# Minibinder variants against corrinoid adenosyltransferase

The target is corrinoid adenosyltransferase from Bacteroidales.

Target sequence: MKIYTKAGDNGMTSLCDGSRLSKDDMRIEAYGTLDELNANIGLLLSMLQADSSKNIVPPVAKATNLLIEIQENLFVIGGELARAGIKAEDLINTQSLTRKIEANIDDLSAQLPLQHHFILPGGILSAAQSHVCRTICRRAERRVVTLSHVTTLSPETLVFVNRLSDYFFILSRYLNYDSGTGEKTWKNTCR

Starting binder: MSERERRFLRAARENRRRSIELVRAARAKAGPEQREALDRIEEMIERAPPSEFSETLFQIGASLPRDPALFEAWLRVIRLYLKNF

A model of the two together, with the target as the first chain:
């Protein structure tokens, strides 16, 4: 078996029902960006595992478990985004996971100092990767909004993706703080 | 072919094999309409290029009938994929 096939060389791909769609279809753009986000969360998890070859602190262990739940839900959301002709009874509910994400944001935020300066992205590798996940998540949100103009989507999907970008932001801050590196700020770069 | 490519292909073959086992286990308990959907899912998994397996998972979800047993089978394949990749 080879890694590749040639079935997609003309810019076409297939749905489960045998139909073929352009790769630039709004649905393909939306779930394709979720696929990209999911892969980048996988890289973040690998970096967190490498960091935890030292002693894992409880907030990082909790983040690792939450990130895996997020990855599963991205497949569930992506399936909704890829459906043609979704109906109200087919809508998914992500509220429970969104509330869990919000609780984790609040917990991490409570452990961080108040922000007094403009923060630059960066820091240790896992923190930087969390920022990469944030930017991809924001692009995924734009694709989902575009799709929502032409198809019915679960209202909770937009809330989930929006809140998820907030999570990647606060996680990046926490990872730098926990590492003892501190956050890079505009004041530090202007000395 | 590099050793890194060989390792990837071995993992992809094992993931496919175990994914099909999960679908067949669900099929053994299924009614006629569920069996038809599970057969289509098995065919999609069997034909999926190794580098496109995540896209296959999205496409399975896109066409999956609303049914708790089918949803659970799909989730188990997702979890297996995430555990291995």
């Amino acid at each position: 078996m080879k890694i590749y096939t040639k079935a997609g060389d003309n810019g076409m791909t297939s749905l489960c029902d045998g139909s073929r769609l352009s790769k630039d279809d709004m649905r393909i753009e939306a779930y394709g960006t979720l696929d990209e986000l999911n892969a980048n969360i996988g890289l973040l998890l690998s970096m967190l595992q490498a960091d935890s070859s030292k002693n894992i602190v409880p907030p990082v262990a909790k983040a690792t478990n939450l990130l895996i739940e997020i990855q599963e839900n991205l497949f569930v959301i992506g399936g909704e985004l890829a459906r043609a002709g979704i109906k109200a009874e087919d809508l998914i509910n992500t509220q429970s996971l969104t509330r869990k994400i919000e609780a984790n944001i609040d917990d991490l935020s409570a452990q961080l100092p108040l922000q007094h300066h403009f923060i630059l992205p960066g820091g240790i590798l896992s923190a930087a990767q969390s920022h990469v996940c944030r930017t991809i998540c924001r692009r995924a949100e734009r694709r989902v909004v575009t799709l929502s103009h032409v198809t019915t989507l679960s209202p909770e999907t937009l809330v989930f993706v929006n809140r998820l970008s907030d999570y990647f932001f606060i996680l990046s801050r926490y990872l730098n703080y926990d590492s003892g590196t501190g956050e890079k700020t505009w004041k530090n770069t202007c000395r | 072919m590099s050793e890194r490519e060989r390792r990837f292909l071995r993992a992809a073959r094992e993931n496919r094999r175990r994914s099909i086992e999960l679908v067949r286990a669900a099929r053994a308990k299924a009614g006629p309409e569920q069996r038809e959907a599970l057969d289509r899912i098995e065919e999609m998994i069997e034909r999926a290029p190794p580098s496109e397996f995540s896209e296959t998972l999205f496409q399975i979800g896109a066409s999956l009938p609303r049914d708790p047993a089918l949803f659970e089978a799909w989730l188990r394949v997702i979890r297996l994929y995430l555990k291995n990749f």

All structures and effects described here come from computational prediction, and none has been measured.

## Helices 3 and 4 around target F75

E46R/F58Y/W74Y improves predicted binding over the starting binder. In helix 3, F58 lies against target Y31, L34, D35, F75 and G78. Y58 keeps all but L34 and adds a hydrogen bond to D35, a plausible source of the gain. In helix 4, Y74 only grazes target F75, whereas W74 covers F75 and V76. Position 46 has no lasting target contact in either form. The variant becomes the template, the design on which further changes are made.

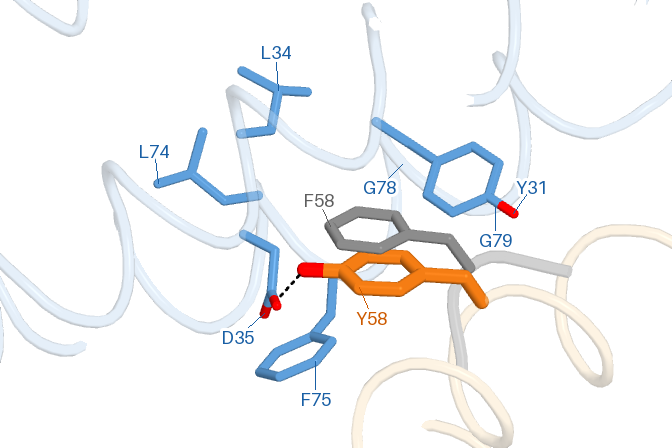
F58Y near target Y31, D35 and F75, with the old side chain gray, the new one orange and target residues blue. Dashes in these pictures mark polar contacts in a single prediction; the text goes by what most predictions agree on, which may be fewer bonds.

With L57F/Y58R/A62S/L75Y, predicted affinity falls sharply, and the binder cannot be placed reliably. In the template, L57 and Y58 both rest on target F75, A62 meets target A82 and R83, and L75 brushes target V76. Losing the Y58 ring probably costs packing, although the other changes may also contribute. The template stays.

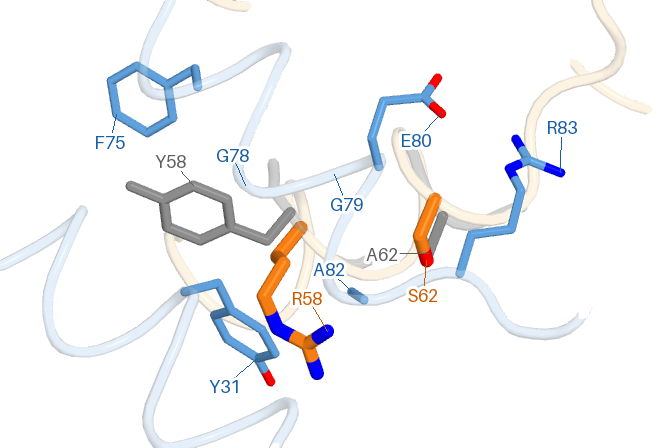
Y58R and A62S overlaid on the template pose, near target Y31, F75, A82 and R83.

E55V/G61Q/L82R is a far poorer predicted binder, with no dependable pose, and is dropped. Valine cannot make the hydrogen bond from E55 to target Y31. Glutamine adds bulk where the G61 backbone bonds to target R83. Arginine puts a charge where L82 fits against target Q71, E72 and F75. Any of these could explain the loss.

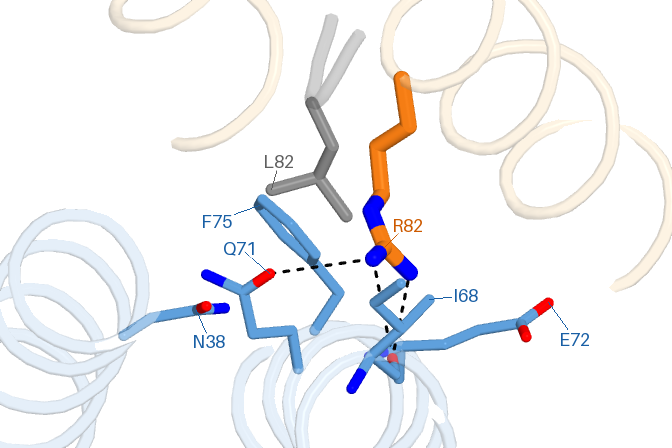
L82R beside target Q71, E72 and F75.

L57A/L75A makes the modelled interaction much weaker and leaves the binding mode uncertain. Both changes shorten leucines of helices 3 and 4. Because L57 leans on target F75 while L75 scarcely reaches target V76, L57A is the likelier cause, though poorer packing within the binder is also possible. Neither change is kept.

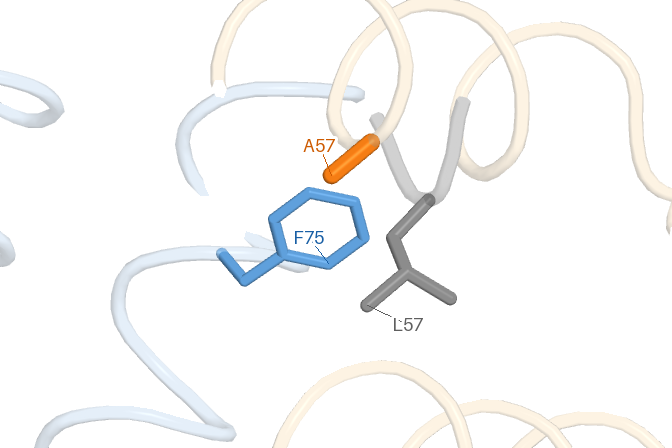
L57A next to target F75.

## The target R83 loop and neighboring helices

A62T/L64Y/F71K/Y81F is predicted to be strongly deleterious, yields no reliable complex and is discarded. The template's A62 and L64 bond to target R83 through their backbones, and larger side chains might disturb that approach. F71K trades a ring that contacts target V76 and I92 for a charged chain, which seems a poor match for these nonpolar partners. Y81F retains the ring that meets target F75.

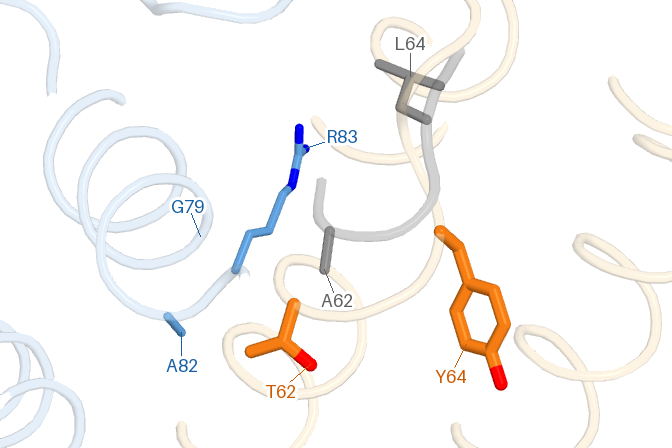
A62T and L64Y near target G79, A82 and R83.

Predicted binding is greatly reduced by P49K/Y58H/Y74F/R79N, and the template is retained. No pose is trustworthy, so only the old contacts offer clues. P49 and Y74 hardly reach the target. Y58H, however, shrinks a central ring and may no longer reach target D35, while R79N removes the charge needed for the helix 4 salt bridge to target E72.

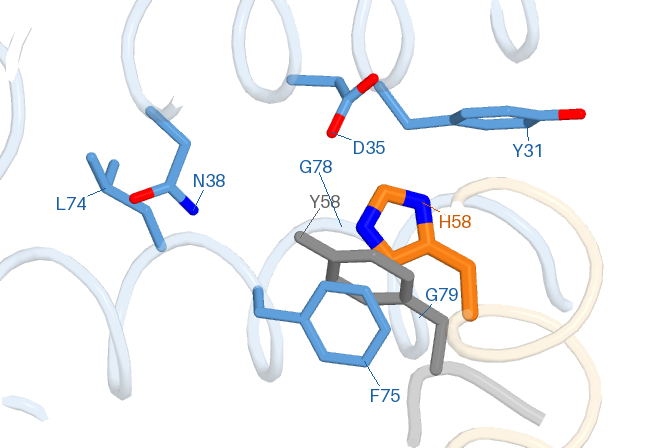
Y58H among target Y31, D35, F75 and G78.

For E55Q/L57E/L64F/L75Y, predicted affinity falls steeply, again without a credible pose. Glutamine could in principle preserve the E55 hydrogen bond to target Y31. L57E looks more disruptive, as it sets a carboxylate against the nonpolar ring of target F75. The larger residues at binder positions 64 and 75 may add to the loss. The template is unchanged.

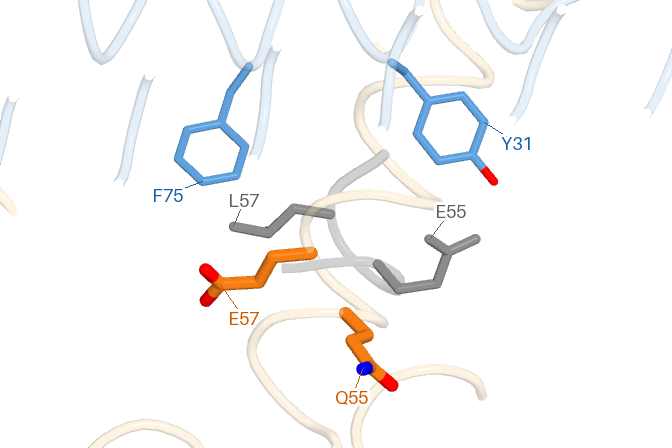
E55Q and L57E overlaid on the template pose, beside target Y31 and F75.

## Helices 1 and 2 and the approach to helix 3

S19A/A28E/I41L/M44F gives a better predicted binder and becomes the template. None of these positions in helices 1 and 2 holds a steady target contact before or after, so the contacts do not explain the gain. An effect on the binder's own packing or helix stability is possible.

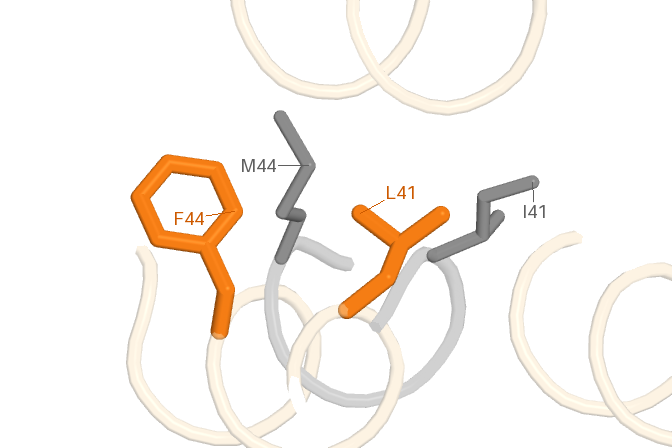
I41L and M44F, with the old binder overlaid on the new pose and no target residue close enough to draw.

R40A/P49D makes the modelled interaction far weaker and is set aside. Neither position has a persistent target contact in either form, yet the binder shifts and its R66 loses a salt bridge to target E80. The effect appears indirect, perhaps because proline helps shape the loop leading into helix 3.

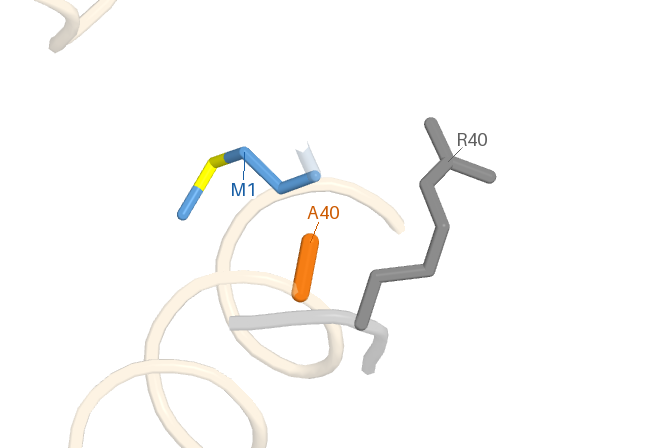
R40A and target M1, with the old binder overlaid on the new pose.

## Contacts near target D35 and E80

E55D/Y74W reduces predicted binding, so the template stands. W74 contacts both target F75 and V76, where Y74 in this template meets only V76. The shorter D55, however, loses the hydrogen bond and packing with target Y31 and brings its negative charge close to target D35. The salt bridge from binder R66 to target E80 also disappears. These losses probably outweigh any benefit from the larger ring.

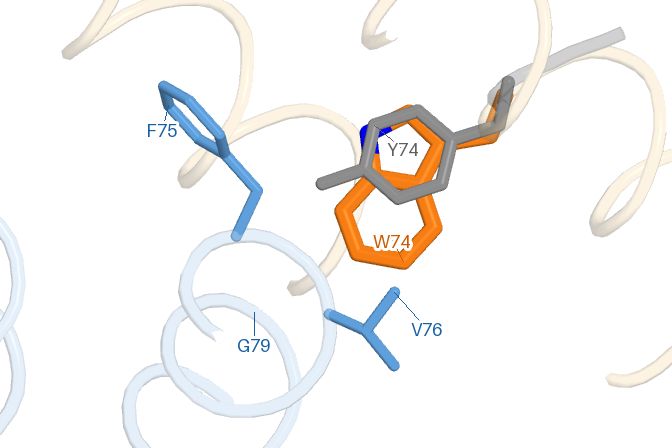
Y74W near target F75, V76 and G79.

A62D/S63T/R66A/F71N is predicted to be highly deleterious, has no well-defined pose and is not adopted. R66A removes the side chain that pairs with target E80. F71N replaces a ring lying against target V76, L91 and I92 with a small polar group. A62D adds charge and bulk beside target A82 and R83, which S63 only skims. The individual costs cannot be separated.

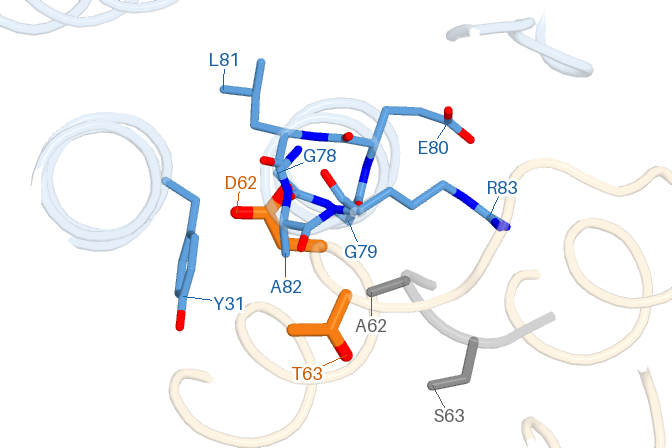
A62D and S63T overlaid on the template pose, along target G78 to R83.

## The binder's outer positions

Predicted binding is essentially unchanged by E3R/T56I/K83E. These positions in helices 1, 3 and 4 form no stable target contacts before or after, which may be why even two charge reversals are tolerated. The changes are not carried forward.

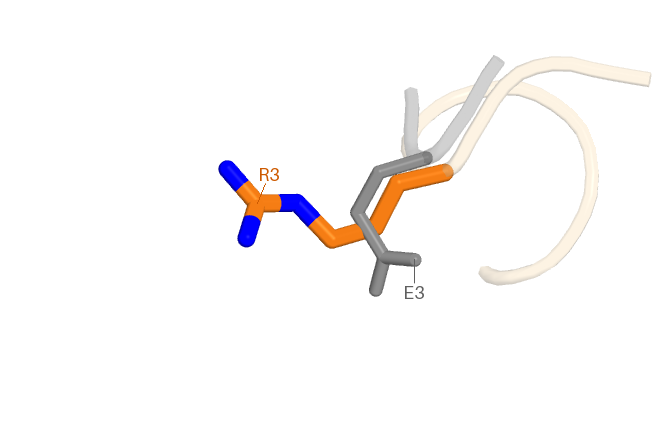
E3R, with no target residue close enough to draw.

With N15F/R40A, predicted affinity rises, and this variant becomes the template. Both positions, in helices 1 and 2, stay out of steady contact with the target, so the interface offers no explanation. R40A also appears in the much poorer predicted binder R40A/P49D. That points to P49D as the earlier problem, unless N15F compensates for R40A here.

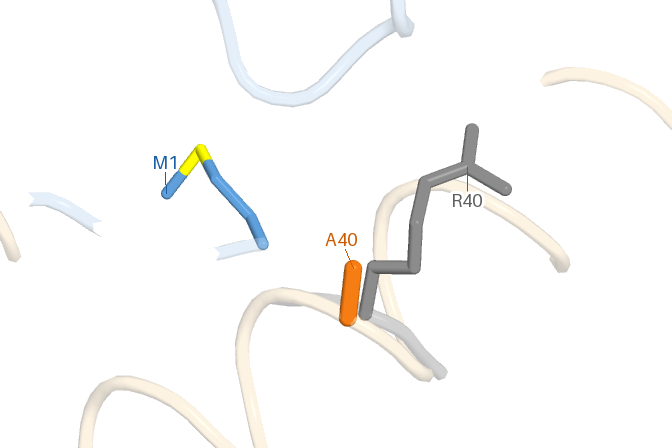
R40A shown with target M1.

## Helix 3 from target C16 to R83

F44L/Y58I/A62W/L82S is a much poorer predicted binder, lacks a reliable pose and is rejected. Isoleucine offers neither the Y58 ring nor its hydroxyl for target D35. Tryptophan probably crowds the spot where A62 approaches target A82 and R83, and serine gives up most of the surface that L82 presents to target F75. F44 has no regular target contact to lose.

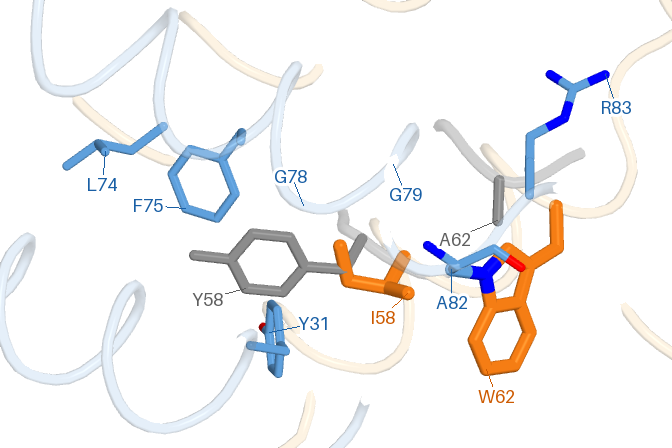
Y58I and A62W near target Y31, F75, A82 and R83.

The modelled interaction gets much weaker with E55L/Q59A/L64F/F71K. In the template, E55 and Q59 both hydrogen-bond to target Y31, and Q59 also bonds to the backbone of target C16. L55 and A59 make only glancing contacts. F64 loses the backbone bond to target R83, and K71 no longer holds target V76. Binder A62 also loses its bond to R83, and binder R66 its salt bridge to E80. The interface thus seems to loosen on both flanks, and the template stays.

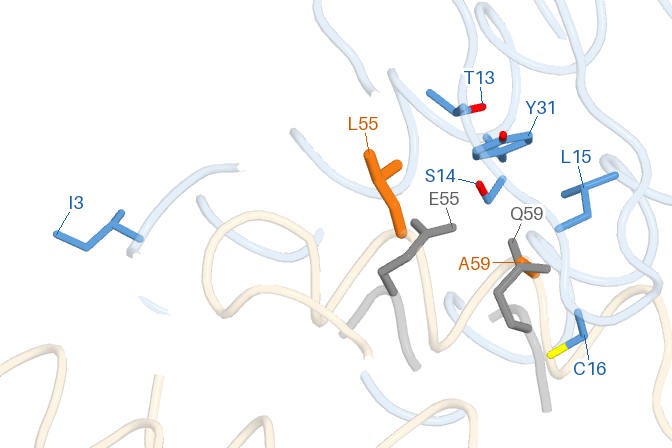
Q59A and E55L near target L15, C16 and Y31.

S54R/Y58F greatly reduces predicted binding, leaves the pose unresolved and is not kept. It removes both hydroxyls that hydrogen-bond to target D35. The starting binder docks with F58, so S54R is the stronger suspect. Although arginine could pair with aspartate, it is probably too large for the space between target D35 and F75.

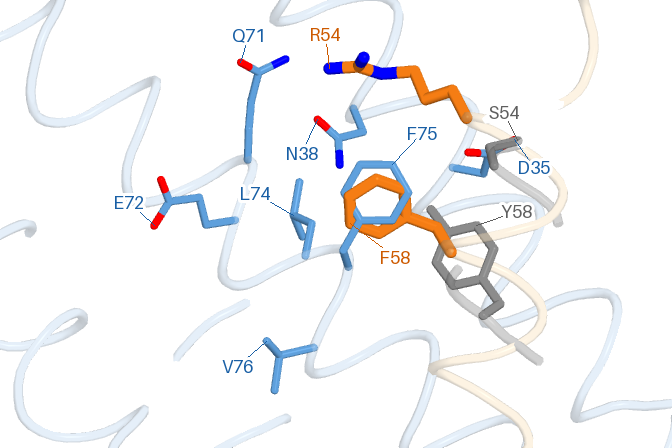
Y58F and S54R overlaid on the template pose, near target D35, N38 and F75.

## The resulting interface

The best design carries N15F/S19A/A28E/R40A/I41L/M44F/E46R/F58Y/W74Y. It is a far better predicted binder than the starting sequence, and its interface is modelled with confidence.

Final binder: MSERERRFLRAAREFRRRAIELVRAAREKAGPEQREALDALEEFIRRAPPSEFSETLYQIGASLPRDPALFEAYLRVIRLYLKNF

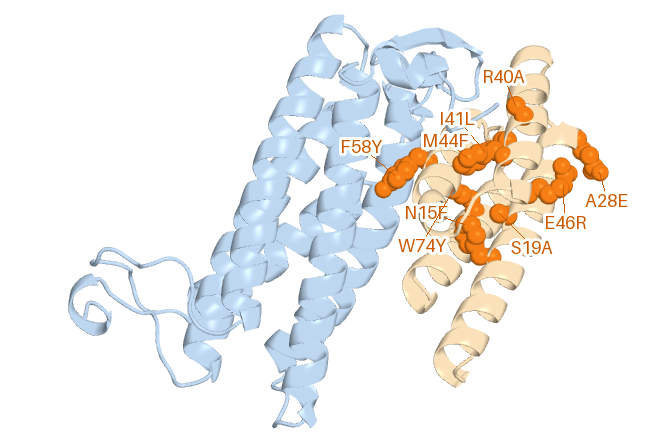
The final complex, with the target pale blue, the binder pale orange and the changed side chains as orange spheres.

The predictions favor a largely nonpolar cradle for target F75, built from binder L57, Y58, I78, Y81 and L82, with F71 covering target V76. Around it, they favor well-placed polar groups: hydroxyls at binder 54 and 58 for target D35, E55 and Q59 for target Y31 and C16, and arginines at 66 and 79 for target E80 and E72. Small residues at binder 61 and 62 appear to let the backbone, together with that of L64, bond to target R83.

The predictions disfavor charged or shortened side chains in the cradle, bulk at binder 54, 61 or 62, an aspartate close to target D35, and probably the replacement of binder P49 with aspartate. They also leave room for gains in helices 1 and 2, away from the target. Every variant combines several changes, so these preferences for single positions remain inferences.